# Nanobody mutations against anti-sigma F factor

The target is anti-sigma F factor from Protochlamydia, possibly a single domain of it.

Target sequence: MHKKTFSASLASLHGMLEFIQAYGQKKSIDTFVLNKIILAAEEALVNIIHYGYPEKNGTIEITCEEPGRKPGIRILIKDQGIPFNPVEKAPSGKDYNPEELKVGGYGIYIFVGIMDRVEYRRRDEGNILSLIKYL

Starting nanobody, numbered sequentially along the chain: QVQLVESGGGLVQAGGSLRLSCAASGFDSDVWRMEWYRQAPGKEREGVALIGLYGHGTRYADSVKGRFTISRDNAKNTVYLQMNSLKPEDTAVYYCNVIPLSEDYPPEGYWGQGTQVTVSA

Backbone model:
Amino acid sequence: MHKKTFSASLASLHGMLEFIQAYGQKKSIDTFVLNKIILAAEEALVNIIHYGYPEKNGTIEITCEEPGRKPGIRILIKDQGIPFNPVEKAPSGKDYNPEELKVGGYGIYIFVGIMDRVEYRRRDEGNILSLIKYL
Amino acid sequence: QVQLVESGGGLVQAGGSLRLSCAASGFDSDVWRMEWYRQAPGKEREGVALIGLYGHGTRYADSVKGRFTISRDNAKNTVYLQMNSLKPEDTAVYYCNVIPLSEDYPPEGYWGQGTQVTVSA
């Protein structure tokens, strides 16, 4: 289990992604799969920073861990920003094909299509976003 | 003004290589995501490769995975597509798409004019 706290800013985004990448490399995740996971994490984090922190203040805590008994990665993103549920902006999930690239880019399409599970909760005046990819 | 300049297309024999470039300028903010698309005659435009802000987040179409590599140079706001082991079915006009970070820009981003890639048997 690996956990680290960052400023909720784009200046910290590179460090956030490096933290996730280092965990995935240590777990020997296939490079193509890990690069997609990093892309999904980037989309989620950019959206959280842009929409969750209009006043540019706060922190984001990232936890990387195994998703219970199955091989894979769980990325937990906790913040204290205003309520923002990126999962509610997803298109109808059954018609979404994660293997196809789409014209134009909305962040929600990328990480919802790449990750096996995406869950959002609002607890204790904070947001918790869970991204799970099974291997 | 926003400008996207694609280059590097051309005619190549099957098995050959080409390197496409797309230089972006005229943005008031950082360019976030850079993407390559292609459109073959009589077909719809399809995604080829996508790269995030720092070059580690990438995604490829299954048909090009392992043969094509997307990369970027943030100092030049330029995205590249290295195309190896080219096949006749890779023949298409290749377009770059650039998504800026600022909400002041269209969420679908900006498109280049396209560069022709022709792969002969």

All structures here are models, so every effect on binding is a prediction rather than a measurement.

## Candidate 1: G47R, A49R

With the framework mutations G47R and A49R, the nanobody ranks far lower than the starting design. Both original residues only graze target L101, and the mutant has no reliable binding pose. Two long, charged side chains may not fit here. The starting design remains the current lead.

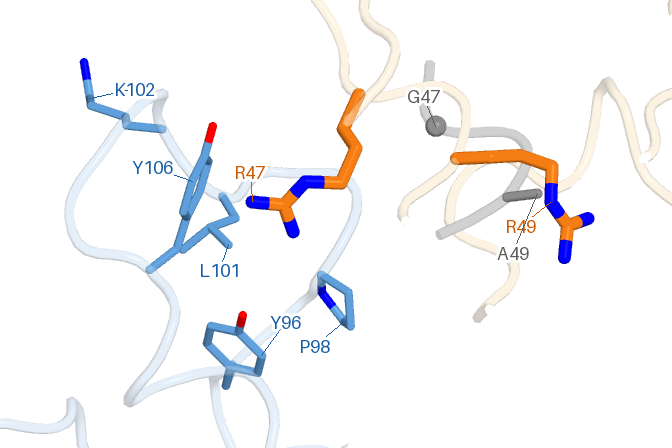
G47R and A49R near target P98, L101 and K102, with old side chains gray, new ones orange and target residues blue. The close-ups each come from a single predicted structure, whose polar contacts are dashed; a bond that most other predictions lack is treated as absent in the text.

## Candidate 2: Y54L

Y54L, in CDR2, lowers predicted affinity. Leucine keeps the tyrosine's packing against target H14 and adds target L17. Elsewhere, binder G47 gains a backbone hydrogen bond to target L101 and binder R59 a salt bridge to target E99, while binder W32 leaves target E43. These mostly added contacts do not explain the decline. The mutation is dropped.

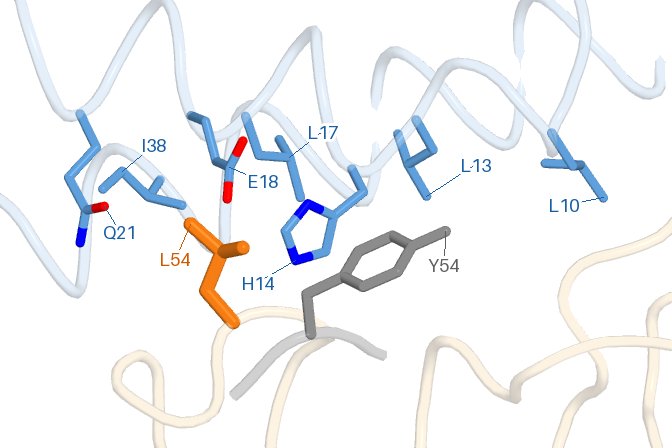
Y54L beside target L13, H14 and L17.

## Candidate 3: L50V, S102Y

The modelled interaction gets stronger with L50V in CDR2 and S102Y in CDR3. V50 still rests on target L39 and now also meets target L101. Where serine made no lasting contact, Y102 packs against target H50, and its backbone hydrogen-bonds to target Y51.

Binder R33 picks up target G107 and binder L101 picks up target V46, although binder W32 loses target E42, E43 and V46. An aromatic ring plausibly suits the H50/Y51 patch, but neither mutation is tested alone. Both enter the current lead.

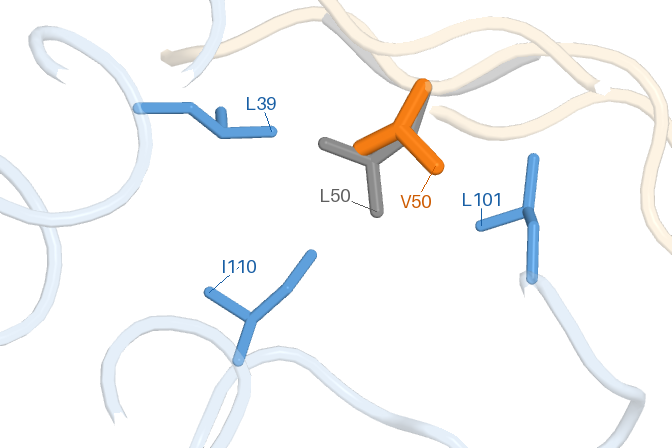
L50V with target L39, L101 and I110.

## Candidate 4: V31F, Y54R, P107V, G109K

Combining V31F in CDR1, Y54R in CDR2, and P107V and G109K in CDR3 has a strongly negative predicted effect. In the current lead, V31 contacts target L10, Y54 contacts target L13 and H14, and P107 contacts target Y106; binder G109 has no stable partner. The mutant cannot be placed with confidence, so the cause is unresolved and all four are discarded.

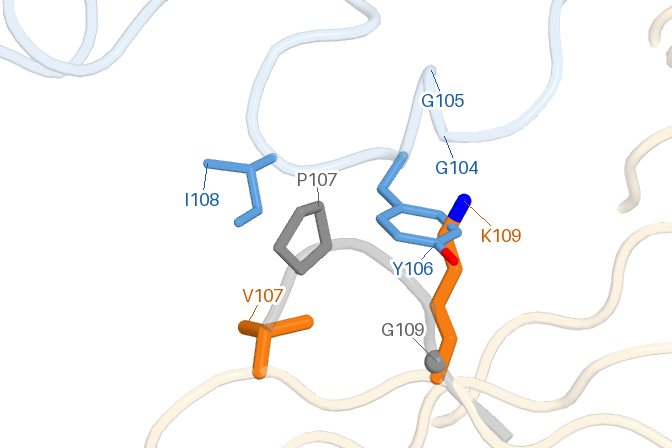
P107V and G109K, laid onto the earlier design's pose, near target G104, G105, Y106 and I108.

## Candidate 5: E108Y

E108Y, in CDR3, leaves predicted affinity about the same. The glutamate has no persistent target contact, whereas tyrosine lies against target G104. A glycine in a loop offers little surface to bury, which may be why the ring adds nothing. The current lead keeps E108.

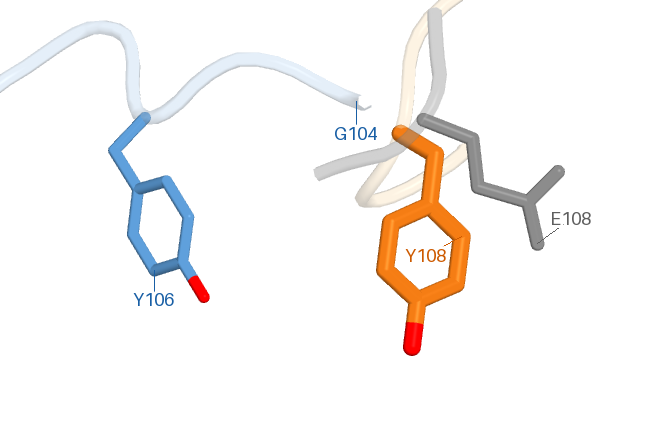
E108Y beside target G104 and Y106.

## Candidate 6: G52N, P107M

G52N in CDR2 and P107M in CDR3 give a design that is far inferior by the score. G52 only brushes target L39 and E42, while asparagine presses against E42. M107 trades proline's packing on target Y106 for a backbone hydrogen bond to target G105.

Binder H56 loses target L17 and E18, and binder R33 loses target G107. Crowding at 52 could displace CDR2, or removing proline could loosen CDR3. Neither mutation is kept.

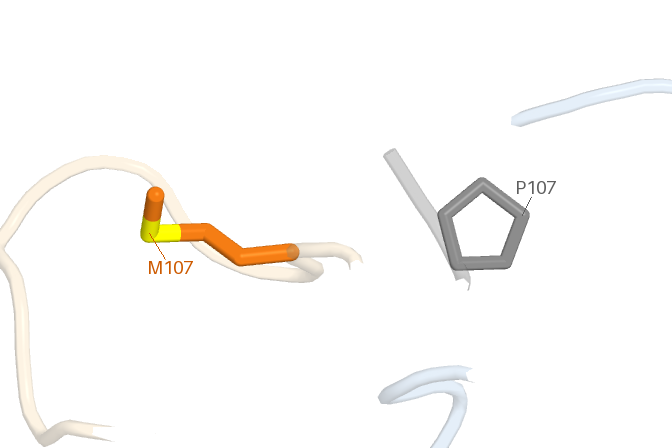
P107M, with the old binder laid onto the new pose and no target residue close enough to draw.

## Candidate 7: G47M, G52R

Predicted affinity is much lower with G47M in the framework and G52R in CDR2, and no dependable pose emerges. The glycines lie at the edge of contact, G47 with target L101 and G52 with target L39 and E42. Long side chains may overfill either space. The current lead stands.

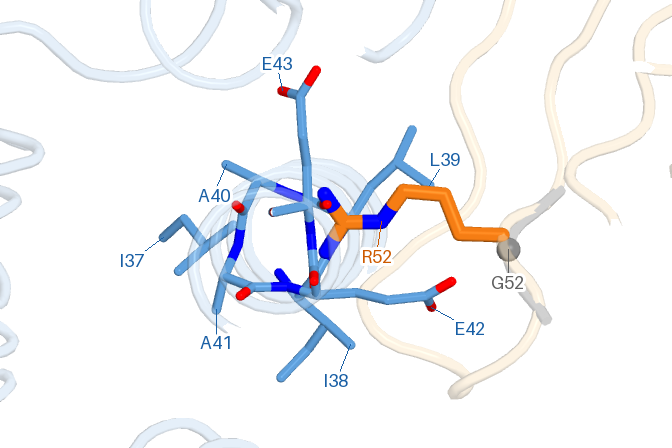
G52R, laid onto the earlier design's pose, near target L39, E42 and E43.

## Candidate 8: E46M, V50L, I51T, P106F

The modelled interaction becomes much weaker with framework E46M, CDR2 V50L and I51T, and CDR3 P106F. The pose shifts. Binder position 46 moves its faint contact from target V103 to E100 and L101, while positions 50 and 51 keep their partners.

Unlike the proline, F106 reaches target H50, but binder Y102 loses that residue, suggesting that the rings compete. Binder W32 regains target E42, E43 and V46, while binder R33 loses target G107 and binder H56 loses target E18. The set is rejected.

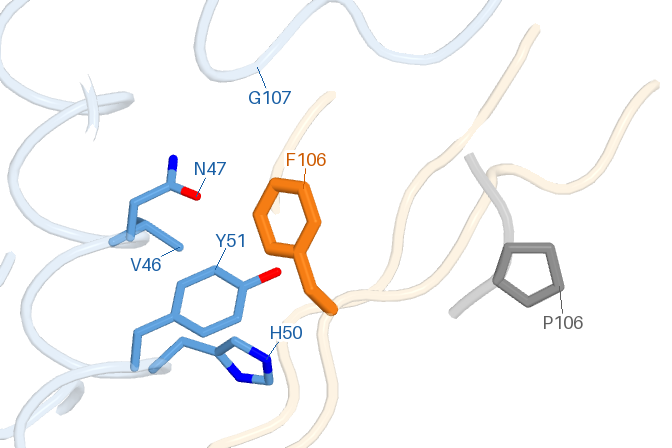
P106F near target V46, H50 and Y51, with the old binder laid onto the new pose.

## Candidate 9: Y54T

Y54T, in CDR2, raises predicted affinity. Tyrosine packs on target L13 and H14; threonine retains both, adds target L17 and E42, and hydrogen-bonds to E42 through its side chain and backbone. Binder R33 switches from target G107 to E43, and binder R45 leaves target V103.

A compact residue may let the loop settle closer to these helices than tyrosine or leucine allows. Y54T joins the current lead.

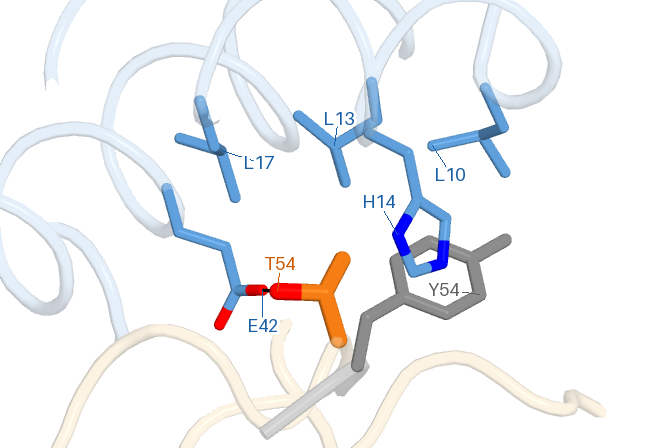
Y54T among target L13, H14, L17 and E42.

## Candidate 10: L53H, E103L, D104Y, Y105E

L53H in CDR2, together with E103L, D104Y and Y105E in CDR3, is superior by the score. H53 preserves leucine's backbone hydrogen bond to target E42. The three original CDR3 residues make little or no contact. Now L103 nestles among target N47, P86, I108 and Y109, and Y104 lies against target Y51, F84 and K89. Their backbones hydrogen-bond to N47 and Y51, respectively. E105 only skims target H50 and Y51.

Binder L101 also gains a backbone bond to target N47, binder V31 meets target L10, and binder R33 exchanges target E43 for a bond to the target G107 backbone. Replacing acids with leucine and tyrosine probably suits this largely nonpolar surface, though individual contributions are unknown. All four are carried forward.

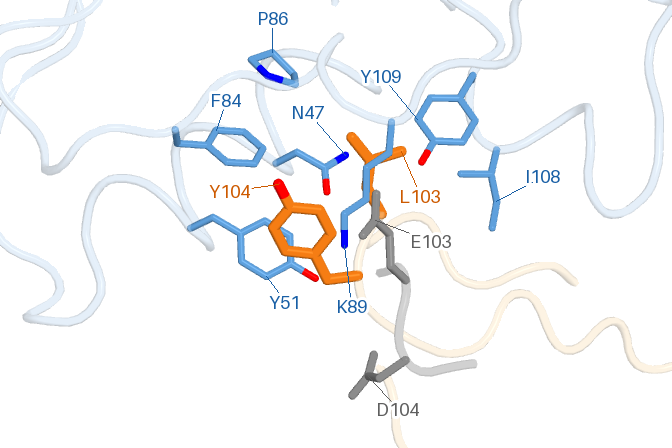
E103L and D104Y with target N47, Y51, F84, P86, K89, I108 and Y109.

## Candidate 11: L101I

The design ranks about level with the current lead after L101I in CDR3. Isoleucine keeps the packing on target V46 and the backbone bond to target N47, and adds target E43. Binder R33, Y37 and R59 also gain packing. The two isomers appear to do the same job, and leucine stays.

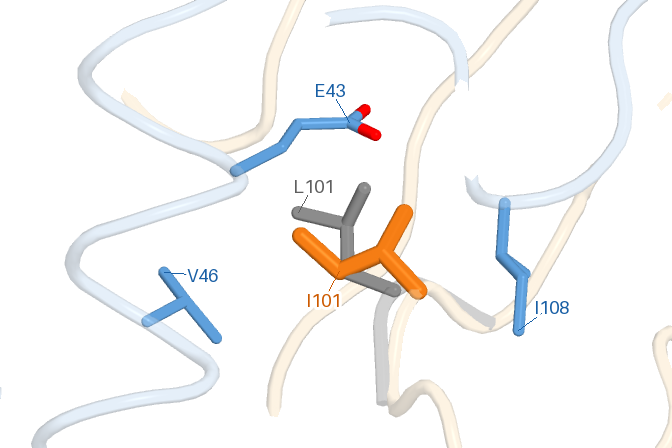
L101I beside target E43, V46 and I108.

## Candidate 12: G47V

The predicted effect of framework G47V is neutral. Valine turns glycine's marginal contact with target L101 into packing on target L101 and K102. There seems to be room for a small hydrophobic side chain, without a net benefit. G47 is retained.

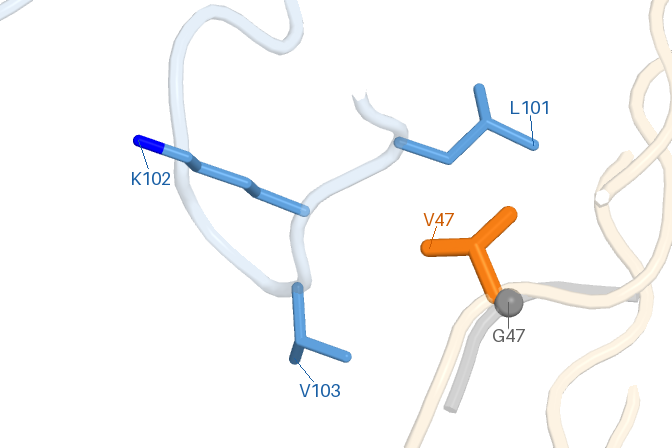
G47V next to target L101, K102 and V103.

## Candidate 13: G52S, Y102S

G52S in CDR2 and Y102S in CDR3 weaken the modelled interaction. S52 packs against and hydrogen-bonds to target E42, which glycine hardly reaches. S102 gives up the tyrosine's packing on target V46, H50 and Y51, leaving faint contacts with Y51 and target I108.

Binder L101 and L103 both lose their bonds to target N47, and L103 turns to Y51. The ring may therefore help position its neighbours, although G52S could share the blame. Both are dropped.

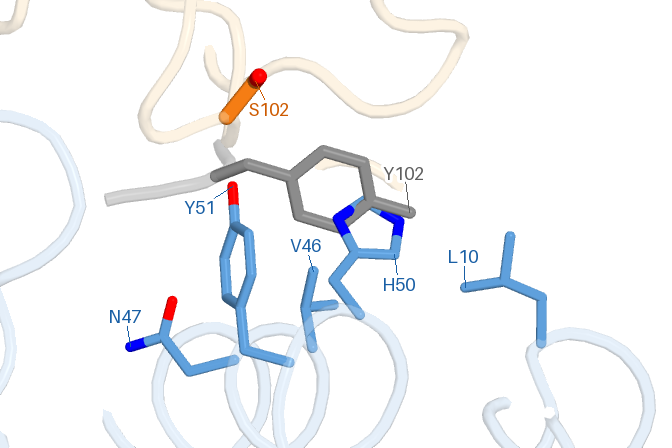
Y102S facing target V46, N47, H50 and Y51.

## Candidate 14: D30T, I99P, L101Y, Y102I

D30T in CDR1 with I99P, L101Y and Y102I in CDR3 ranks far lower. T30 loses a marginal contact with target L10, and P99 loses those with target G104 and I108. Y101 covers target V46 and H50, while I102 retains only target Y51.

The backbone bonds from binder 101 and 103 to target N47 disappear, as do those from binder R33 to target G107 and binder H56 to target H14. Moving the ring one position may disturb the loop's alignment despite some new packing elsewhere. The current lead is unchanged.

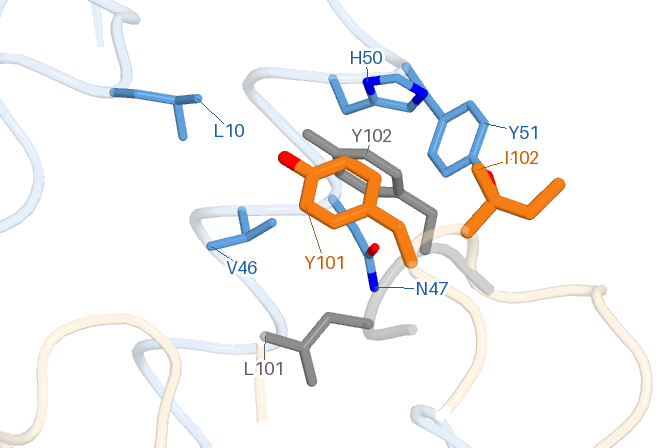
L101Y and Y102I near target V46, N47, H50 and Y51.

## Candidate 15: T54A, L101I, Y102F, L103F

T54A in CDR2 with L101I, Y102F and L103F in CDR3 makes little difference to predicted affinity. Of threonine's contacts, A54 keeps only the backbone bond to target E42. I101 adds target E43, and F102 matches tyrosine's packing. F103 exchanges target I108 for E43 and F111, and both backbone bonds to target N47 survive.

Small size may matter more than the hydroxyl at 54, though CDR3 gains could mask a loss. These mutations are not adopted.

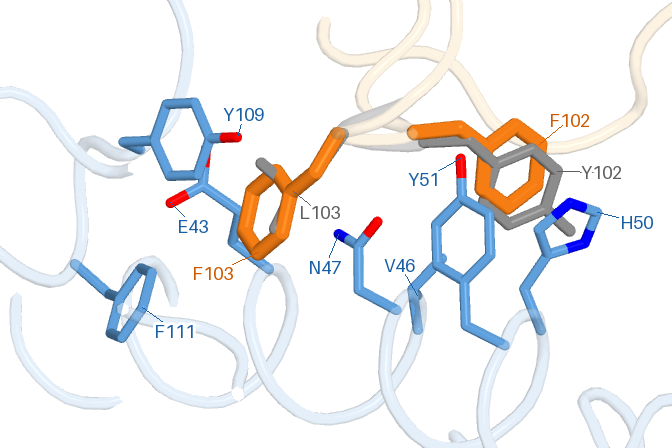
L103F and Y102F with target E43, V46, N47, H50, Y51, Y109 and F111.

## The resulting design

Candidate 10 is the best overall, carrying L50V, L53H, Y54T, S102Y, E103L, D104Y and Y105E. It ranks far higher than the start, with a confidently modelled interface.

Final sequence: QVQLVESGGGLVQAGGSLRLSCAASGFDSDVWRMEWYRQAPGKEREGVAVIGHTGHGTRYADSVKGRFTISRDNAKNTVYLQMNSLKPEDTAVYYCNVIPLYLYEPPEGYWGQGTQVTVSA

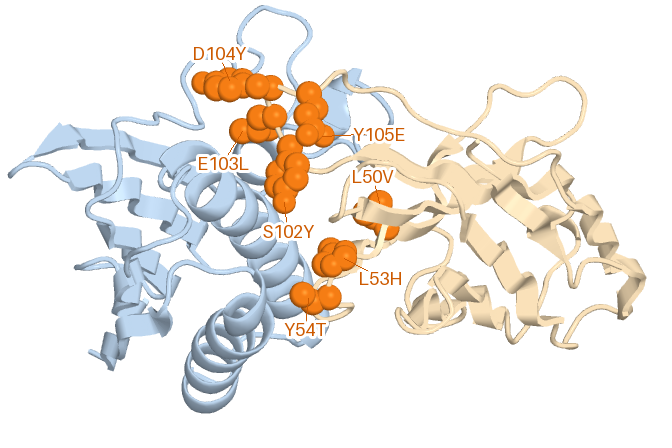
The final complex, with the target pale blue, the binder pale orange and side chains that differ from the start as orange spheres.

## What this target wants

The predictions favor a hydrophobic CDR3 stretch: leucine or isoleucine at 101 against target V46, an aromatic at 102 against target H50 and Y51, leucine or phenylalanine at 103 near target P86 and Y109, and tyrosine at 104 against target F84 and K89. Backbone hydrogen bonds to target N47 and Y51 accompany this packing.

In CDR2, they favor a small residue at 54, with threonine best supported, and backbone bonds from 53 and 54 to target E42. Binder V50 covers target L39, H56 holds target H14, L17 and E18, and T58 pairs with the target backbone at N35 and K36. Framework Y60 and K65 rest on target F32, and Y37 on target V103.

The models argue against long side chains at binder 47 or 49, replacing G52 or P107, and removing the ring at 102, though all these warnings come from combined mutations. Extra packing at binder 47 or 108 brings no predicted gain.